# Mutating a minibinder against a peptidase A2 domain protein

A tryptophan on a strand of the target, a peptidase A2 domain-containing protein from candidate-phyla bacteria, offers its broad ring to the helix of a 73-residue minibinder. Elsewhere in the site, another target strand pairs with the binder's first strand and leads into a proline-rich loop. Every structure and binding effect here is computed, not measured.

Target sequence: MRSVRTLLLVLLMLTPDGPASAQLQRWVDEQGTEHYTAPPGDPEPLAPRGTRIPFTPGSPVLIGAMISGRGPITLILDTGADRTVVTPQALSRLGISTDNARPARIKGVGGTVDAYGIWVDAIQVGDAKAGPFLVIAHDASINDADGILARDFLDNFKVTIDAGQGVVTLEPR

Starting binder: RRVVLYPQFRFRGKIYTAVEPLSVEFEEGGRVPFNLKFRDEDGNEVVVSNNVKVRSPEDLWRQIPYAFYDAAQ

Predicted complex (target, then binder):
């Protein structure tokens, strides 16, 4: 008597994790030389499900942010500012090097202030991620905040501030 | 030690590829001068140069497109 076995091969396709930066690939040749390549990074801002951030009405909107995958730091949301600002103390706490800092200028109501710019790969707030940015390193002592989250990041998303319910939403565009 | 990079990055929807690889004798915390010609998908070329302090080959890889972003401002 022959038994028939039906082998059902089920291939589970795992969806990739969310958007990823380009992965740097390394190999070593016969001479011991190291070689590095990567596909181009994904430049598109990402907010797959939107991000909702509670805040206390009547107070500054405080947002937890990751800078180049490091953090969190606390930023004040400021739709009136052009450039994201992070204090030198917060950058040091994150281990973000200032070795290649460049001169930068901050424009404000009272005029232009000299500062330093630091390239960062990305800023992430919840699911909302975008980059790269030249963030401004400046000692803007603002209570308990580590700086200002500005239009350079925010303009990549649909931003809604509901002061009545005390929530900020960043959604895909 | 000898390190060779094949720089490629995306900027404003275009992919830029170094025409020739960057070959350097790498030293952690040292400075790496570079002068790289990049070509986009349409065949347009741009030369990007800088002298960056880097702690790893991965750090050098990251610094190269930053020099292009600076030049594009």
């Amino acid at each position: 008597m022959r038994s028939v076995r039906t082998l059902l091969l089920v291939l589970l396709m795992l969806t990739p994790d969310g958007p990823a930066s380009a992965q740097l690939q390394r190999w070593v040749d016969e001479q011991g030389t190291e070689h590095y390549t990567a596909p181009p990074g994904d430049p598109e801002p990402l907010a797959p499900r939107g991000t909702r951030i509670p805040f206390t009405p009547g107070s500054p909107v405080l947002i937890g942010a990751m800078i180049s995958g490091r953090g969190p730091i606390t930023l004040i949301l400021d739709t009136g500012a052009d450039r994201t600002v992070v204090t030198p103390q917060a950058l040091s706490r994150l281990g973000i090097s200032t070795d290649n800092a460049r001169p930068a200028r901050i424009k404000g109501v009272g005029g232009t202030v000299d500062a330093y710019g630091i390239w960062v790969d990305a800023i992430q707030v919840g699911d909302a991620k975008a980059g790269p940015f030249l963030v401004i390193a400046h000692d803007a002592s603002i209570n308990d905040a580590d700086g200002i989250l500005a239009r350079d990041f925010l303009d990549n998303f649909k931003v809604t501030i509901d002061a009545g319910q005390g929530v900020v939403t960043l959604e895909p565009r | 030690r000898r390190v060779v990079l094949y720089p490629q990055f995306r900027f404003r929807g275009k992919i830029y590829t170094a025409v020739e690889p960057l070959s350097v004798e790498f030293e952690e915390g040292g400075r790496v001068p570079f002068n790289l010609k990049f070509r986009d998908e349409d065949g347009n070329e741009v030369v990007v140069s800088n002298n960056v302090k880097v702690r790893s080959p991965e750090d050098l890889w990251r610094q190269i497109p930053y020099a292009f972003y600076d030049a594009a401002q």

Each trial mutates the template, meaning the best design so far.

## 1. Y66W/Y69F

Y66W/Y69F probably leaves the binder holding far less tightly, the prediction says. In the template's helix, Y66 and Y69 both lie against target W119, with Y66 hydrogen-bonding to target D121 and Y69 touching target P132. The variant has no reliable pose. Lost hydroxyls or extra bulk at position 66 could be responsible.

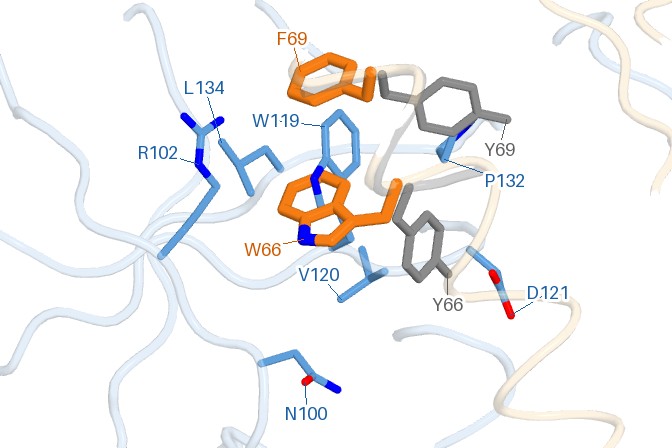
Y66W/Y69F overlaid on the template's pose, with old side chains gray, new ones orange and target residues, including W119, D121 and P132, blue. Here and below, any dashes link polar atoms that lie close in one sampled model; the text goes by what most predictions agree on, which may be fewer bonds.

## 2. R10M/F11Y

The predicted effect of R10M/F11Y on binding is positive. On binder strand 2, R10 hydrogen-bonds to the backbone of target G41 and rests on target P43, whereas M10 only grazes target E44. Position 11 makes no lasting contact with either ring. The contacts do not explain the gain, but both mutations enter the template.

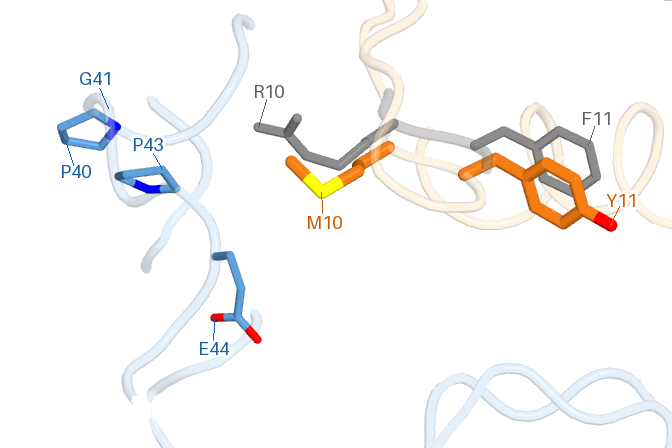
R10M/F11Y with target P40, G41, P43 and E44.

## 3. V3A/K53R/W61R

The modelled grip of the V3A/K53R/W61R variant loosens sharply, and its placement becomes uncertain. In the template, helix residue W61 covers target L24, T37 and A38, while strand residues V3 and K53 meet target Y36 and D99, respectively. Putting a charge on the largely nonpolar patch under W61 is a plausible cause, though it is not tested alone.

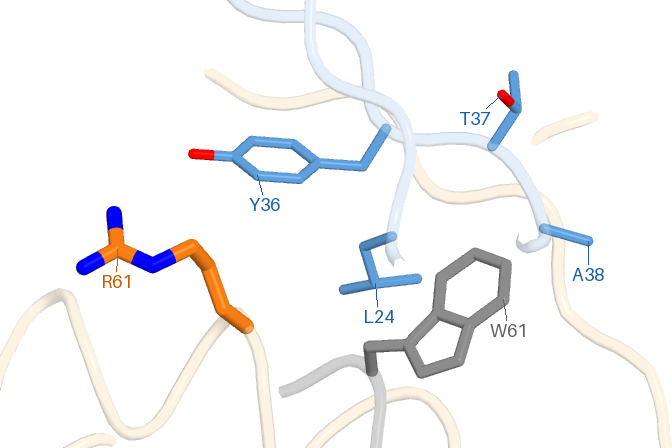
W61R on the template's pose, with target L24, Y36, T37 and A38.

## 4. Y69E/D70S

Once Y69E/D70S is made, the binder is expected to grip far more loosely than the template. The helix gives up the Y69 ring, which contacts target W119 and P132, and the D70 carboxylate, which forms a salt bridge with target R102. Either loss could matter, and no dependable pose emerges.

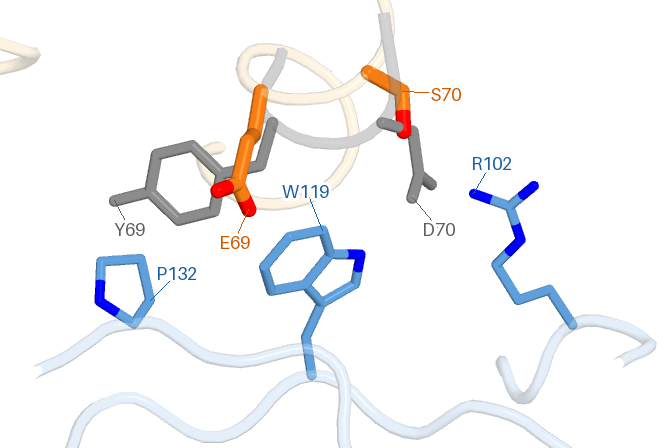
Y69E/D70S overlaid on the template's pose, with target R102, W119 and P132.

## 5. V3Q/V4R/Q63K

The computed verdict is that V3Q/V4R/Q63K greatly weakens binding. On binder strand 1, V3 touches target Y36, and V4 lies against target H35 while its backbone pairs with target E34 and Y36. Helix residue Q63 hydrogen-bonds to target N100. Valines favor strands, so replacing two may unsettle the pairing, but there is no trustworthy structure to check.

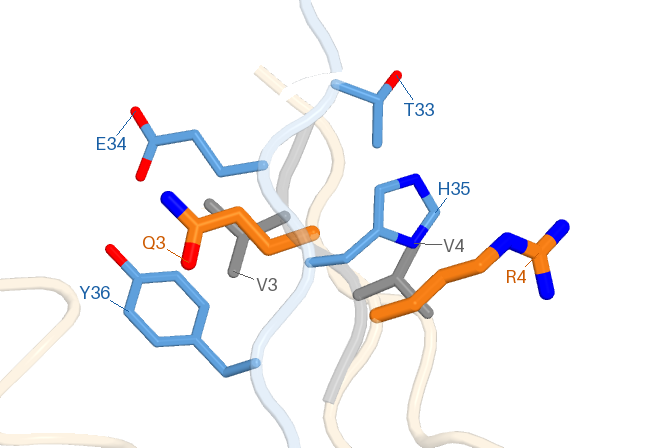
V3Q/V4R on the template's pose, with target T33, E34, H35 and Y36.

## 6. P65R

P65R probably leaves the binder holding more tightly, by prediction. Helix residue P65 has no stable target contact, whereas R65 forms salt bridges with target D42 and D121, hydrogen-bonds to the D121 backbone and leans on target P132. Binder Q8 and M10 also gain hydrogen bonds to the proline-rich loop, although Q63 loses its bond to target N100. Charge pairing likely helps, and removing a proline may steady the helix. R65 is carried forward.

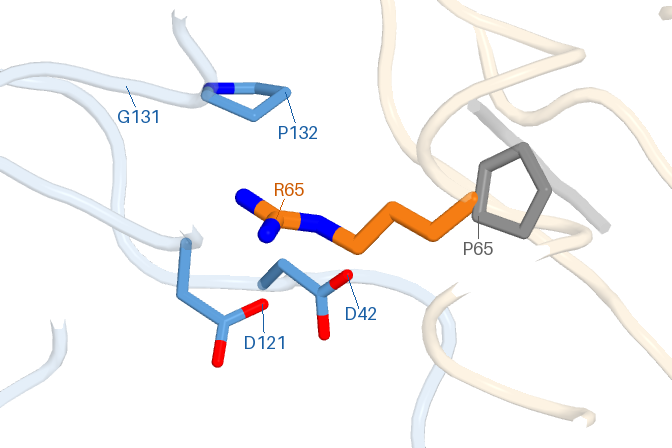
P65R with target D42, D121, G131 and P132.

## 7. Y6I/K53Q/Y66K

The computed effect of Y6I/K53Q/Y66K is strongly negative, with no convincing docked arrangement. In the template, loop residue Y6 hydrogen-bonds to target H35, K53 touches target D99, and Y66 spreads over target W119, V120, D121 and P132. Losing two aromatic rings probably costs much packing, although the individual effects cannot be separated.

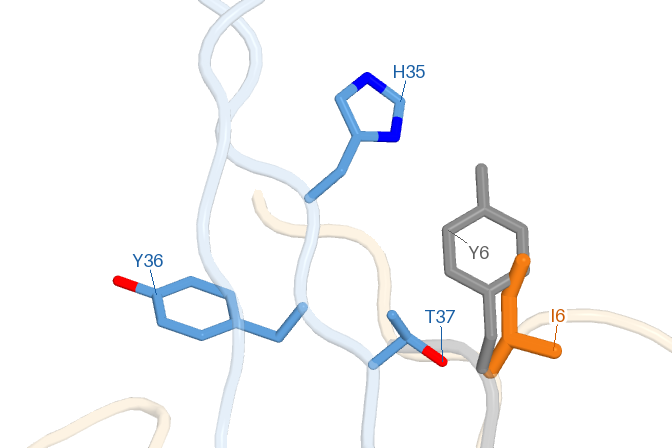
Y6I overlaid on the template's pose, with target H35, Y36 and T37.

## 8. E58K

The predicted grip of the E58K variant neither tightens nor loosens appreciably. Both side chains reach from the helix to target L24, suggesting that this contact uses their carbon stems and tolerates either charge. Binder R62 gains a salt bridge with target D121, without clear benefit. The template keeps E58.

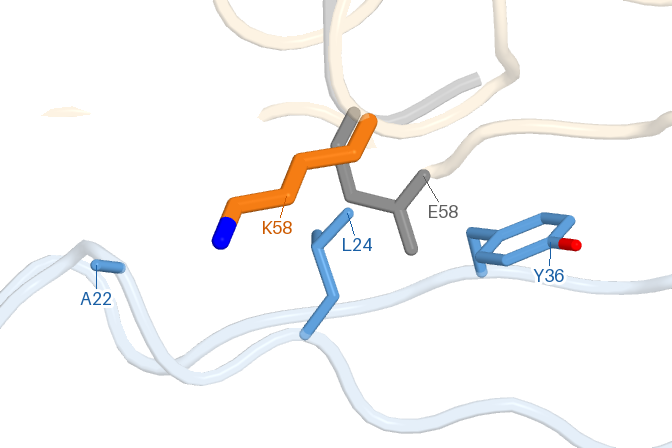
E58K with target A22, L24 and Y36.

## 9. V52Y/R62N

With V52Y/R62N, the binder is expected to hold much more loosely than the template. On strand 6, Y52 meets target N100 as valine does, and in the helix N62, like R62, only brushes target D121. Elsewhere, binder R55 loses its salt bridge with target D99, and binder M10 its backbone bond to target P40. These scattered losses suggest a shifted fit.

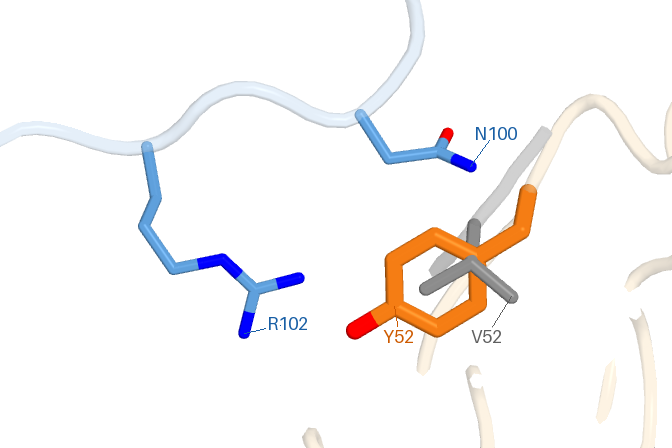
V52Y with target N100 and R102.

## 10. V4Y/M10V

The prediction is that V4Y/M10V weakens binding. Binder Y4 preserves the strand pairing and adds contact with target T33. Binder V10 rests against target P40 and G41 but lacks the backbone hydrogen bond to P40. That loss may outweigh the added packing, or tyrosine may suit position 4 less well.

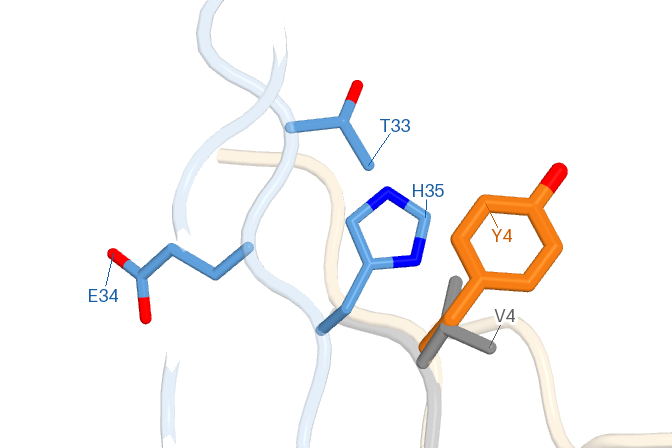
V4Y with target T33, E34 and H35.

## 11. I15S/R31Y/R55I

I15S/R31Y/R55I probably leaves the binder less tightly bound, as modelled. None of the new side chains holds a target contact. Binder strand 3 loses the nonpolar contact between I15 and target P40, and loop position 55 loses its salt bridge with target D99. Both seem likelier causes than replacing binder R31, which only skims the target.

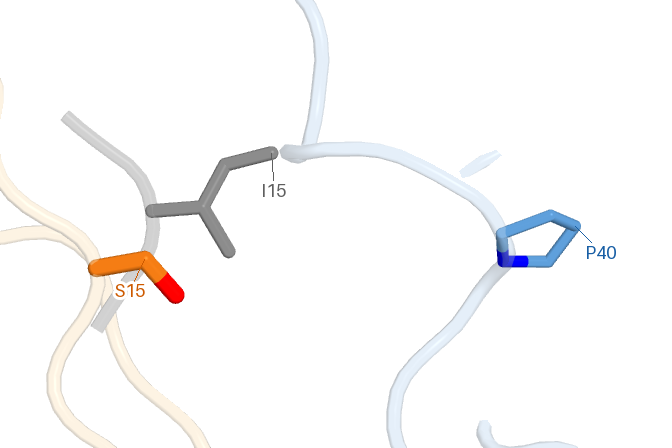
I15S with target P40.

## 12. R2N/R55L/P57I

The modelled effect of R2N/R55L/P57I is negative. Binder N2 keeps the backbone bond to target E34 but no longer lies against T33, while binder I57 preserves the contact with target Y36. Leucine at position 55 cannot pair with the charge of target D99, again hinting that this bridge is useful.

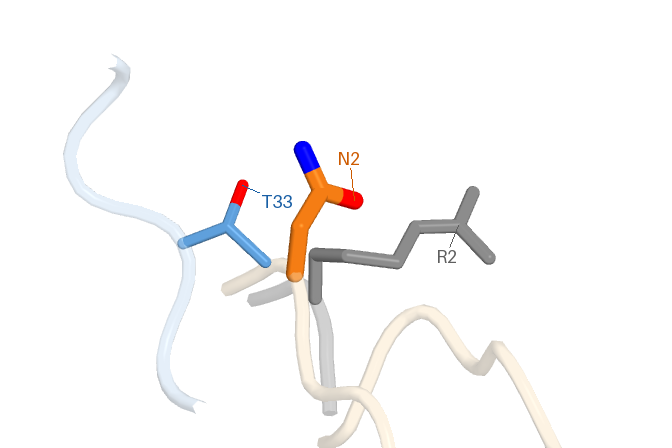
R2N with target T33.

## 13. P57F

The computed grip of the P57F variant loosens. From the helix, F57 reaches target L24 as well as Y36, but binder R1 and R2 lose contacts with target E34 and T33, including a backbone hydrogen bond. The larger ring may wedge the end of the strand pair apart.

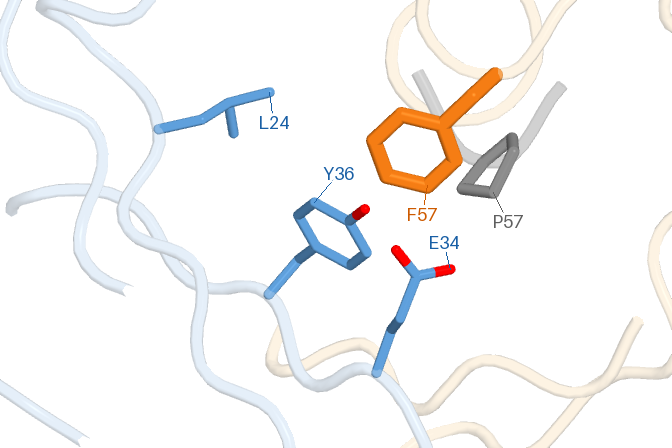
P57F with target L24, E34 and Y36.

## 14. Y6W

Once Y6W is made, the binder is predicted to grip about as tightly as the template. Binder W6 retains the hydrogen bond and packing with target H35 and the backbone bond to target Y36, and adds a bond from its backbone to target T37. Either polar aromatic seems to serve, and Y6 stays.

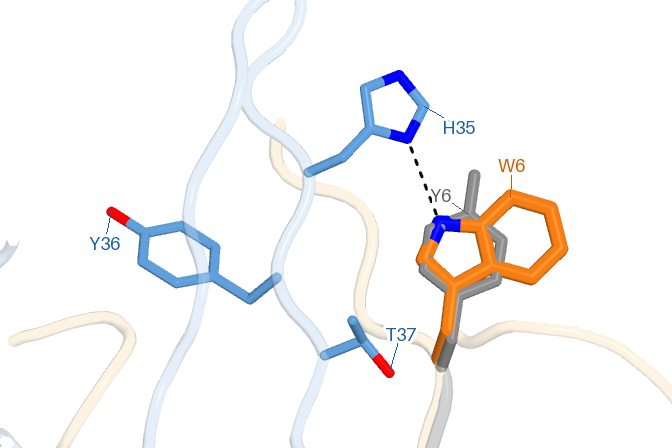
Y6W with target H35, Y36 and T37.

## 15. M10Y/P33S/D70E

The expectation is that M10Y/P33S/D70E strengthens binding. Binder Y10 trades the backbone bond to target P40 for packing along P40, G41, D42 and P43. Binder E70 keeps the contacts with target R102 and W119, and position 33, on binder strand 5, stays off the interface. Aromatic rings sit well against prolines, so Y10 is a plausible contributor, though no variant isolates it. All three mutations are kept.

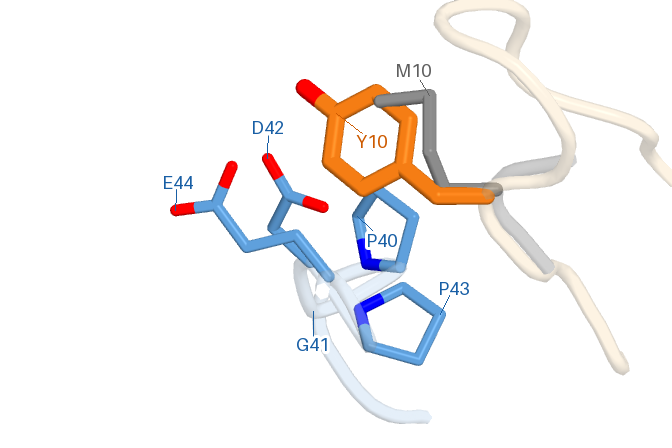
M10Y with target P40, G41, D42, P43 and E44.

## What this target wants

The best design carries R10Y/F11Y/P33S/P65R/D70E. It is predicted to bind far better than the start, with a confidently modelled interface.

Final binder: RRVVLYPQFYYRGKIYTAVEPLSVEFEEGGRVSFNLKFRDEDGNEVVVSNNVKVRSPEDLWRQIRYAFYEAAQ

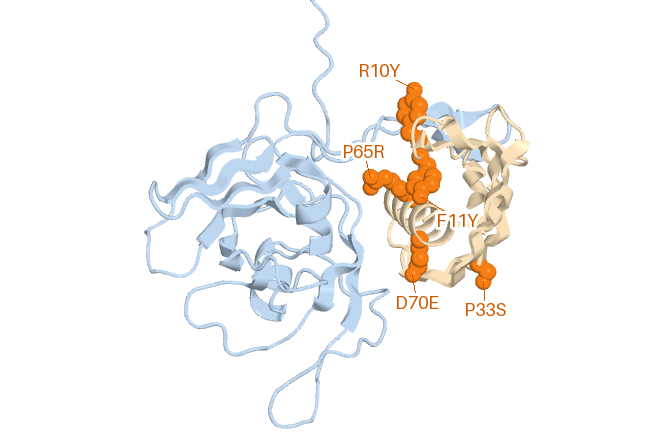
The final complex, with the target pale blue, the binder pale orange and side chains that differ from the start as orange spheres.

The predictions favor a first strand paired with target E34 and Y36, with valines at binder positions 3 and 4 and tyrosine or tryptophan at 6. Binder Y10 and I15 suit the target's proline-rich loop.

On the helix, they favor tryptophan at 61 over target L24, and tyrosines at 66 and 69 around target W119 and P132. Complementary charges complete the site: binder R65 with target D121, binder R55 with target D99, and an acid at binder 70 with target R102. Position 58 accepts either charge.

They disfavor a bulky ring at binder 57, charged replacements for the helix aromatics, nonpolar residues at 55, and the pairs V52Y/R62N and Y66W/Y69F. Only positions 6, 57, 58 and 65 are tested singly, so the other preferences are inferred from combined mutations.